# Varying a nanobody against a bacterial HEPN domain protein

The starting design was a 125-residue nanobody set against a mostly helical surface of a bacterial HEPN domain-containing protein. All structures and binding outcomes here were computed, and none came from an assay.

Target sequence: MDCPADMKSPATWLDLAGIKLAHARQIYEIGLYDDALSRLYYAMYYAAKAALLSEELDLRRHSSAIAKFRELFVITGRVDAKYLHTLGQAQSARERSDYAPFVPVDKEGVEEMFKAATAFIKKIKELLK

Starting nanobody: EVQLVESGGGVVQPGRSLRLSCAASGFTFSDYSMHWVRQAPGKGLEWIGNINFAGYSAYNPSLKSLVTISRDDSTNTLYLQMNSLRAEDTAIYYCARASDDDDDDEGSDRELASWGKGTLVTVSS

Computed backbone of the complex, before any changes:
Amino acid sequence: MDCPADMKSPATWLDLAGIKLAHARQIYEIGLYDDALSRLYYAMYYAAKAALLSEELDLRRHSSAIAKFRELFVITGRVDAKYLHTLGQAQSARERSDYAPFVPVDKEGVEEMFKAATAFIKKIKELLK
Amino acid sequence: EVQLVESGGGVVQPGRSLRLSCAASGFTFSDYSMHWVRQAPGKGLEWIGNINFAGYSAYNPSLKSLVTISRDDSTNTLYLQMNSLRAEDTAIYYCARASDDDDDDEGSDRELASWGKGTLVTVSS
Repeated sequence: MDCPADMKSPATWLDLAGIKLAHARQIYEIGLYDDALSRLYYAMYYAAKAALLSEELDLRRHSSAIAKFRELFVITGRVDAKYLHTLGQAQSARERSDYAPFVPVDKEGVEEMFKAATAFIKKIKELLK
Repeated sequence: EVQLVESGGGVVQPGRSLRLSCAASGFTFSDYSMHWVRQAPGKGLEWIGNINFAGYSAYNPSLKSLVTISRDDSTNTLYLQMNSLRAEDTAIYYCARASDDDDDDEGSDRELASWGKGTLVTVSS
């Protein structure tokens, strides 16, 4: 993995998003649905991070990053609001998995989140070309 | 310092509704996900649900039809609406804030780090 300076690059964060998505698939295939949901959130978060870095914003907190993503990309119409919905839903689902691991996880819901996360990352890649 | 103060608890008859509040101070409330957790007498902690900084909620499936979480960032207040209360809903209800969630730590610190003192709800005929 590259030096700290590369962590300021949108391309580096998009690569990390792709890796996290692939890991989520592997985890899902062995039946660890809670862990897969958490990975899907981080995959989308890393893609949102890449978009913010393309605007020279390097925000450490997830909350600040997601709020700024809404402000700069969704409110402005550069990205459809459905993508913010996906990111927000994934974040809440990740917290449920983190804090209530004994709560049953809907396998079909995880599959839908995979489709949504894949579409989210693809959209960000297209935006940053 | 971070402070969370729950209110709205008390004795209520079965079948009634109750809204709990949690007043937050000492941090930028709008930046944090907030959670409700309860503990019935003699039982462990039971997670009720959350509402994140973007306004999205997730719930314990066993409670989903009975509760609604909301927040008002202009007054730094978190709410828990409970409907059709039952005797088994008797518990101490806590609001909590997650620890920091940033780039350097991919969720490895997953504890609810800041808690209120709780408010007692007793559902009794």

Residues are numbered sequentially along each chain, without an antibody numbering scheme. The nanobody's acidic CDR3 formed salt bridges with the target's K20, K49, R60, R61 and R94. CDR1 hydrogen-bonded to target R61, S63 and E95, while CDR2 lay along the target helix running through H85, Q91 and S92. Framework residues W47 and P61 added packing near the end of that helix and on the loop beyond.

1. The first mutant carried N50->R in CDR2, replacing an asparagine that hydrogen-bonded to target E95. Predicted recognition of the target was poorer, and the starting design remained the current lead. No reliable pose emerged. Arginine might seem a natural partner for glutamate, but it may have been too long for the space.

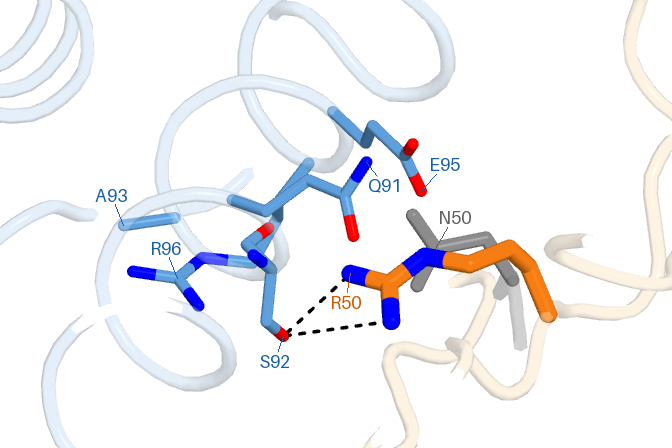
N50->R near target S92, E95 and R96, with the old side chain gray, the new one orange and target residues blue. These views use one predicted model apiece and draw its polar contacts as dashes; the discussion ignores those that don't recur across predictions.

2. E106->G removed a CDR3 glutamate that paired with target K20, rested on Y42 and hydrogen-bonded to Y46. This mutant was predicted to bind less avidly than the current lead. Its placement was uncertain, but glycine has no side chain to make those contacts and may also have loosened the loop.

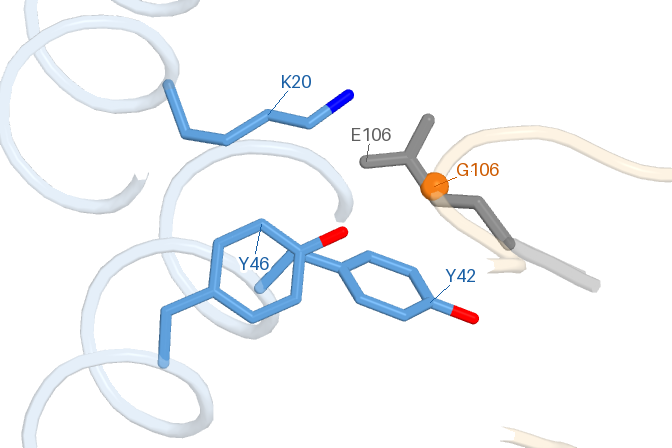
E106->G beside target K20, Y42 and Y46.

3. H35->F changed a CDR1 histidine that hydrogen-bonded to target E95 and lay against both E95 and Y99. The modelled interface became neither stronger nor weaker, so histidine stayed. Phenylalanine kept only the Y99 contact. Elsewhere, binder W47 reached target V103, while polar links to target S92 and R60 were lost. Ring packing may have offset the missing bonds.

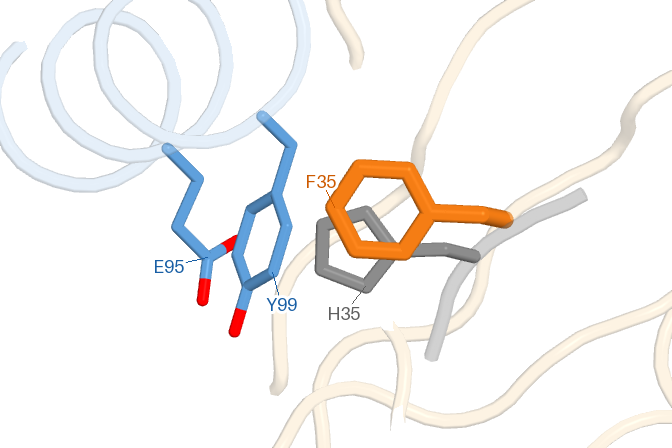
H35->F beside target E95 and Y99.

4. D109->R reversed the charge of a CDR3 residue that had no consistent contact with the target. In predicted binding it was an improvement, and the mutant became the current lead. The arginine only grazed target D98, and contacts from binder Y32 to target R61 and from binder D103 to target W13 disappeared. Direct contacts did not explain the gain, though a positive charge plausibly suited the nearby acidic patch of target D34, D35 and D98.

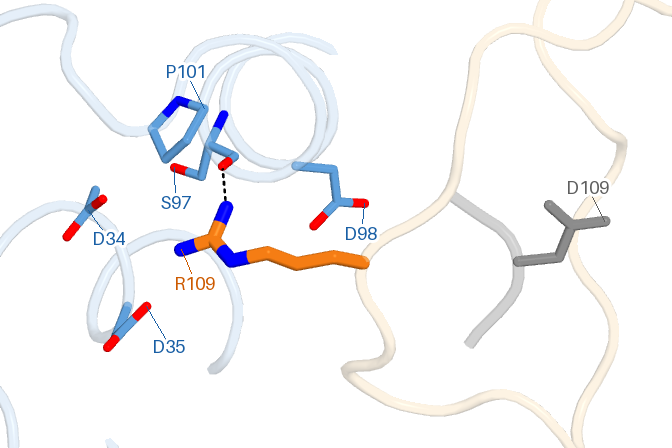
D109->R near target D34, D35, D98 and P101, with the old binder laid onto the new pose.

5. D104->M replaced a CDR3 aspartate that formed a salt bridge with target R60 in the current lead. Computed recognition was intact, and the lead did not change. Methionine made only glancing contact with R60, suggesting that this particular charge pair was dispensable in so acidic a loop.

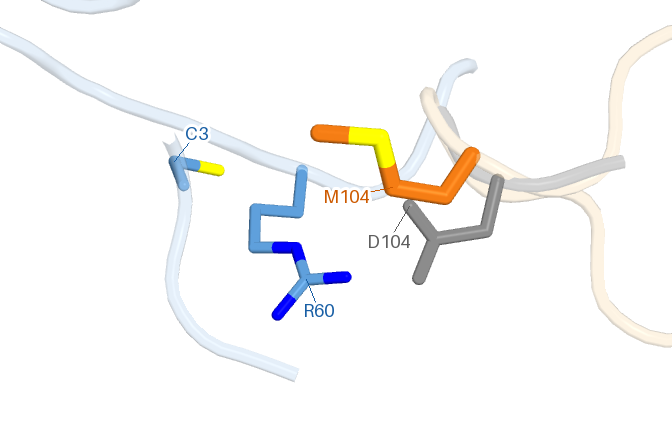
D104->M near target C3 and R60.

6. R109->L exchanged the new arginine, which brushed target D98, for a hydrophobic side chain. The mutant was expected to bind less avidly than the current lead and was set aside. There was no dependable structure to inspect, but the result fit the idea that the target's acidic patch preferred a positive neighbor.

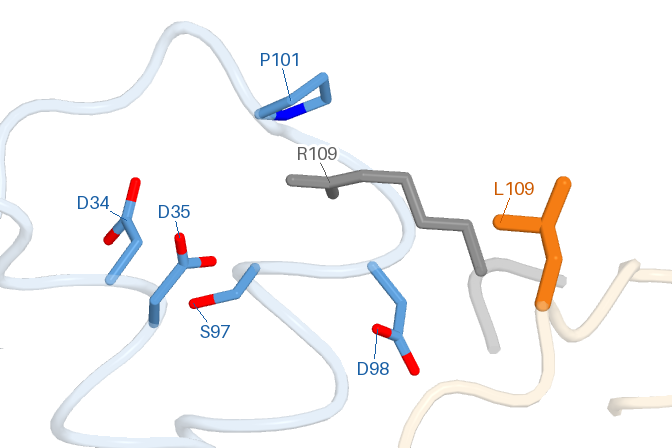
R109->L near target D34, D35, D98 and P101.

7. F53->Y added a hydroxyl to a CDR2 ring that sat against target S63, I66 and Q91. The predicted interface became stronger, and the mutation joined R109 in the current lead. Tyrosine packed against target H62, S63 and Q91 and hydrogen-bonded to Q91, although binder A58 lost touch with target R96. The hydroxyl probably helped by giving this largely polar site a bonding partner while preserving the ring.

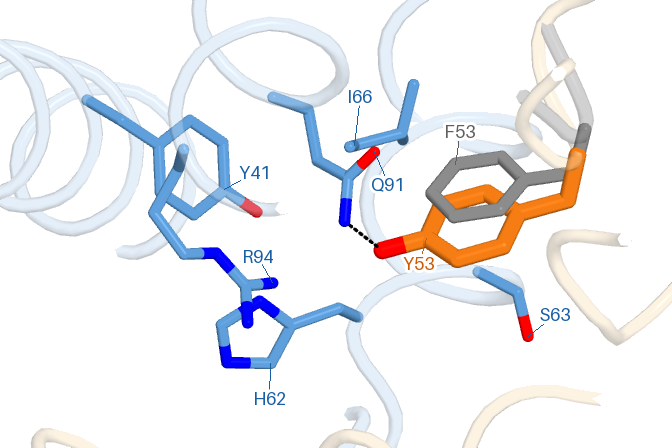
F53->Y among target H62, S63, I66 and Q91.

8. N50->Q lengthened the CDR2 asparagine, which by then hydrogen-bonded to target E95 and the backbone of S92. For modelled binding, this was a step backward, and asparagine stayed. Glutamine bonded to S92 but not E95, and binder Y56 and A58 lost their own contacts with S92. As with arginine, extra length seemed to fit poorly here, even though binder D31 gained contacts elsewhere.

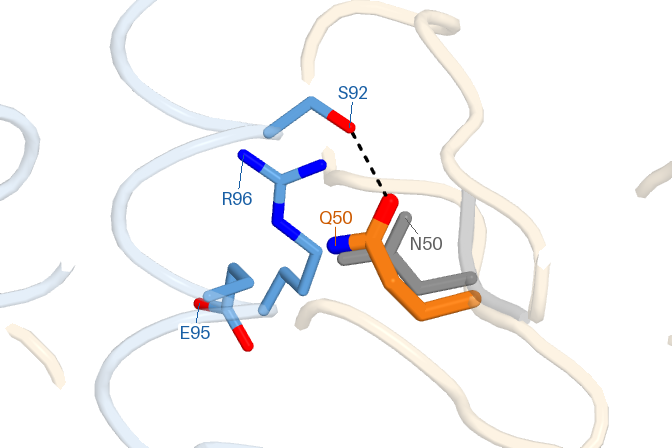
N50->Q beside target S92, E95 and R96.

9. D31->Q neutralized a CDR1 residue whose backbone hydrogen-bonded to target S63. Recognition was predicted to be intact, leaving the current lead in place. Glutamine kept that backbone bond and added a hydrogen bond to target R61, while binder E106 lost packing against target K20. The new bond apparently brought little net benefit.

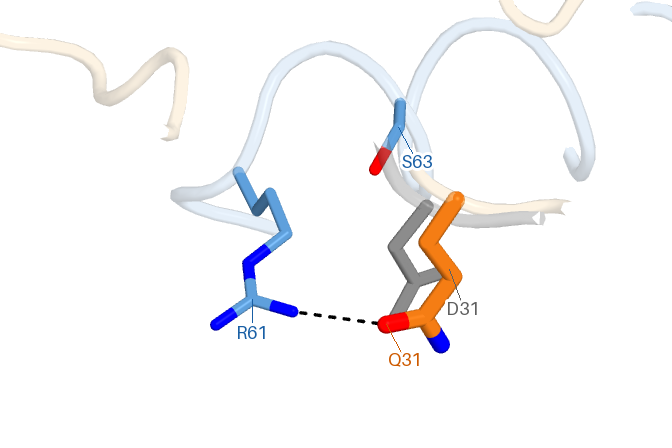
D31->Q near target R61 and S63.

10. Y56->T shrank a CDR2 tyrosine that lay across target H85, G88 and Q89 and bonded through its backbone to S92. The mutant was predicted to bind far less avidly than the current lead. Threonine touched target G88, Q89 and S92 but no longer reached H85. The backbone bond vanished, as did contacts from binder N50 and A58 to S92. A broad ring can cover the flat spot that glycine leaves on a helix, and losing it probably unsettled the neighboring residues.

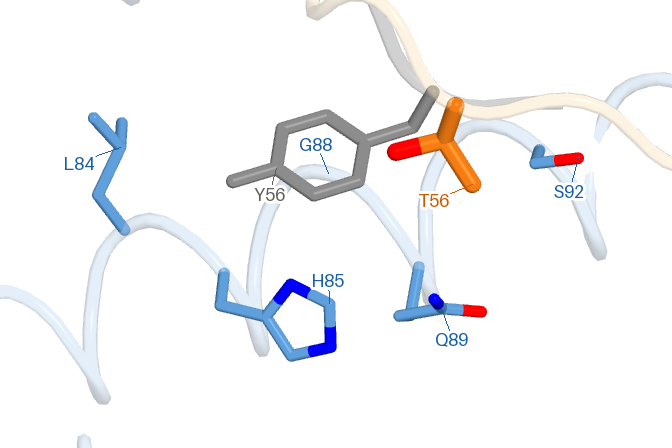
Y56->T against target H85, G88, Q89 and S92.

11. D31->E kept the negative charge but extended the side chain at the CDR1 position whose backbone bonded to target S63. The computed interface was neither stronger nor weaker, and aspartate was retained. Glutamate preserved that bond and formed a salt bridge with target R61. The attraction may have been offset by the cost of ordering a longer side chain and stripping its water.

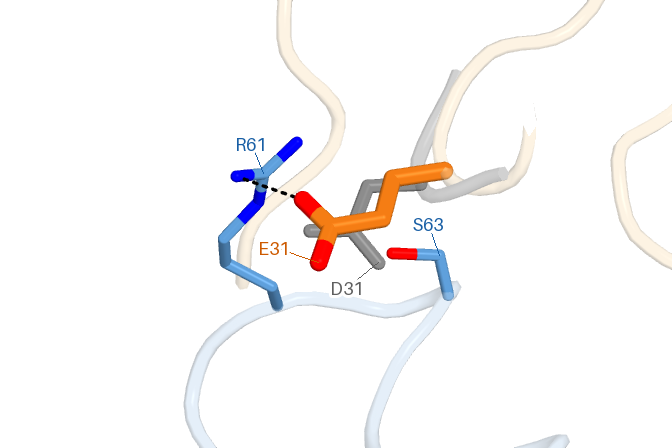
D31->E near target R61 and S63.

12. D100->P replaced a CDR3 aspartate that was paired with target R61. In predicted binding it was neither a gain nor a loss, and it was not carried forward. Proline rested against R61, while binder E106 shifted its packing from target K20 to Y46. Packing or a stiffer loop may have made up for the salt bridge.

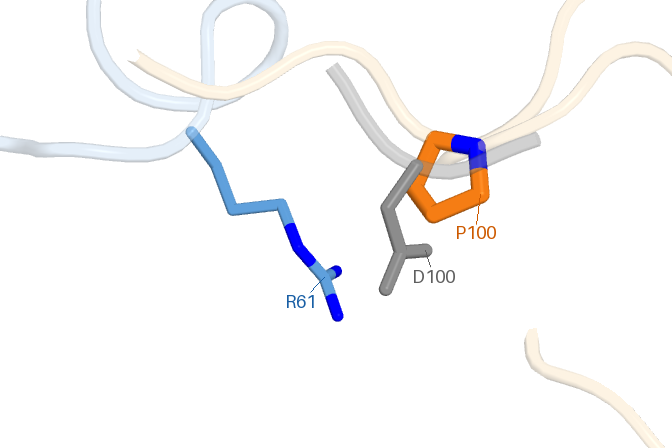
D100->P beside target R61.

13. S33->F put a large ring in place of a CDR1 serine that hydrogen-bonded to target E95. Predicted recognition was far poorer than for the current lead. The mutant could not be placed with confidence, but phenylalanine cannot make that bond and probably crowded the target helix.

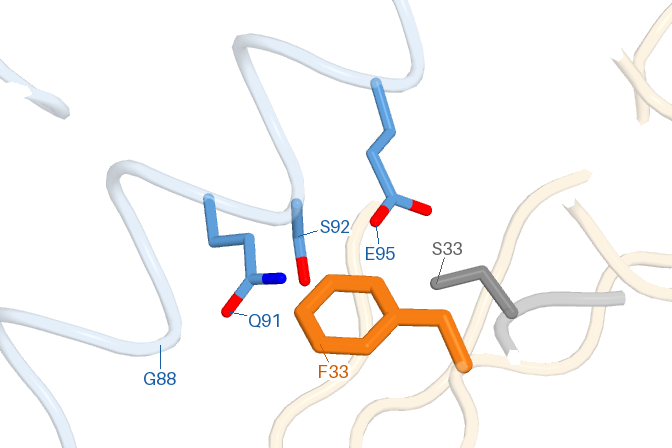
S33->F near target G88, Q91, S92 and E95.

14. S99->H enlarged a CDR3 serine that only skimmed target Y99. This mutant was expected to bind more avidly and became the current lead, retaining Y53 and R109. Histidine packed against target Y99 and hydrogen-bonded to it through the binder backbone. New packing also appeared between binder D31 and target R61, binder N60 and target V103, and binder R109 and target P101. Filling the space beside the tyrosine may have seated the whole nanobody more closely.

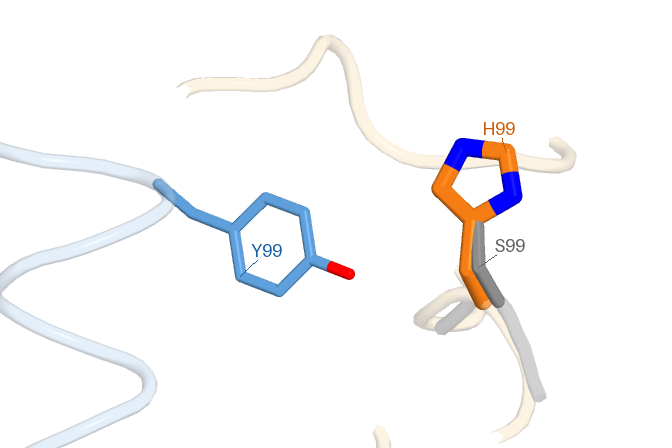
S99->H beside target Y99.

15. Y53->L removed the CDR2 ring that contacted target H62, S63 and Q91 and hydrogen-bonded to Q91. The modelled interface became much weaker, so tyrosine stayed. No trustworthy pose was available. Leucine lacks both the flat face and the hydroxyl, and together with the phenylalanine result this suggested that hydrophobic bulk alone was not enough.

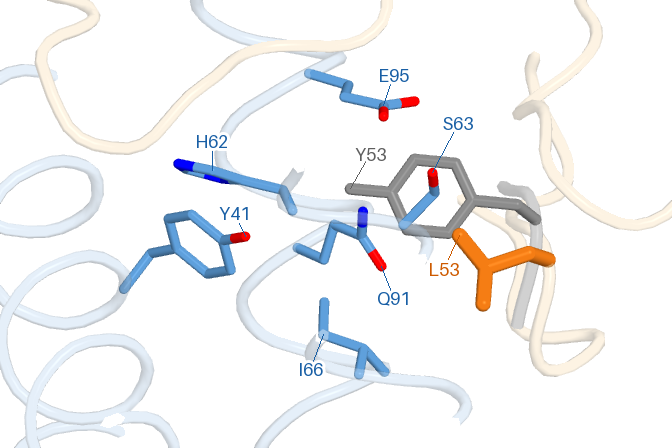
Y53->L among target H62, S63, I66 and Q91.

16. R109->G stripped away the CDR3 arginine, which in the current lead formed a salt bridge with target D34 and leaned on P101. For predicted binding, this was a large step backward. Glycine made a backbone-to-backbone hydrogen bond with target D98, but the arginine's contacts were gone, and binder D31 stopped packing against target R61. Positive charge and reach again seemed to matter, with added flexibility a possible further cost.

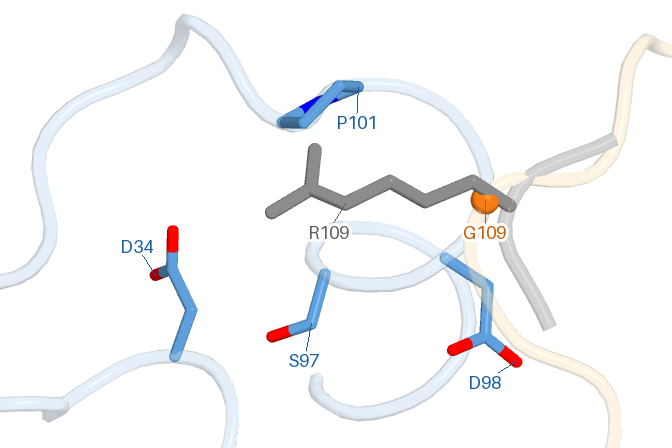
R109->G near target D34, S97, D98 and P101.

17. E111->A trimmed a CDR3 glutamate that had only marginal contact with target Y99. Computed recognition was poorer, and the current lead stood. Alanine touched Y99 just as lightly, while binder N50 and A58 rearranged their contacts with target S92. These changes offered no clear explanation, though the glutamate may have helped shape its own loop.

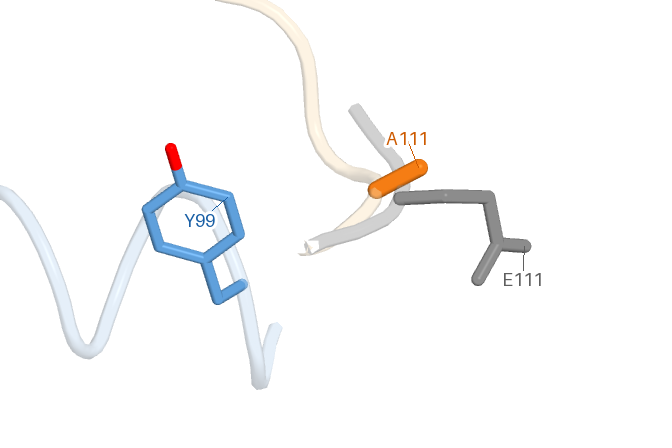
E111->A near target Y99.

18. D31->P replaced the CDR1 aspartate, which now lay against target R61 and formed a salt bridge with it. The mutant was predicted to bind less avidly than the current lead and was not kept. Proline merely brushed target S63. Some packing appeared elsewhere, but binder D100 lost its salt bridge to target R61 and binder D101 its hydrogen bond to target Q91. Since glutamine and glutamate had been tolerated in an earlier lead, proline's rigid backbone or lack of a polar group may have been responsible.

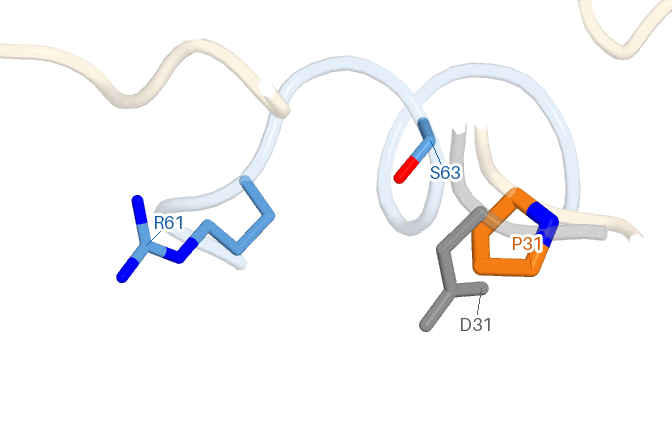
D31->P near target R61 and S63.

The best design overall was F53->Y + S99->H + D109->R. It was predicted to bind far better than the starting nanobody, with moderate confidence in the modelled interface.

Final nanobody: EVQLVESGGGVVQPGRSLRLSCAASGFTFSDYSMHWVRQAPGKGLEWIGNINYAGYSAYNPSLKSLVTISRDDSTNTLYLQMNSLRAEDTAIYYCARAHDDDDDDEGSRRELASWGKGTLVTVSS

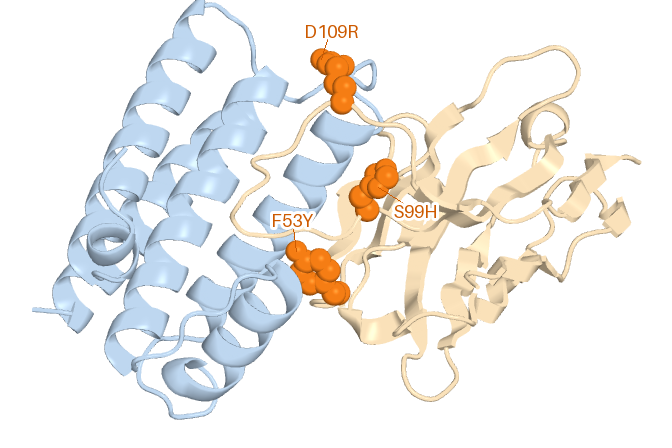
The final complex, with the target pale blue, the binder pale orange and the side chains of binder Y53, H99 and R109 as orange spheres.

For this target, the predictions favored rings at binder positions 53, 56 and 99: a tyrosine that can hydrogen-bond to target Q91, another covering target H85 and G88, and a histidine against target Y99. Close to target S92 and E95, they favored short polar side chains, with serine at binder position 33 and asparagine at 50.

They also favored matching charge patch by patch. Binder D101, D103 and E106 met target R94, K49 and K20, although only E106 was tested among these. Binder position 109 faced acidic residues and did best as arginine. Not every salt bridge mattered, since binder D100 and D104 each tolerated an uncharged replacement and a new bridge from position 31 brought no gain.

The predictions argued against larger side chains at binder positions 33 and 50, losing the rings at 53 and 56, glycine at 106 or 109, leucine at 109 and proline at 31. They also favored keeping binder E111, even though it scarcely met the target.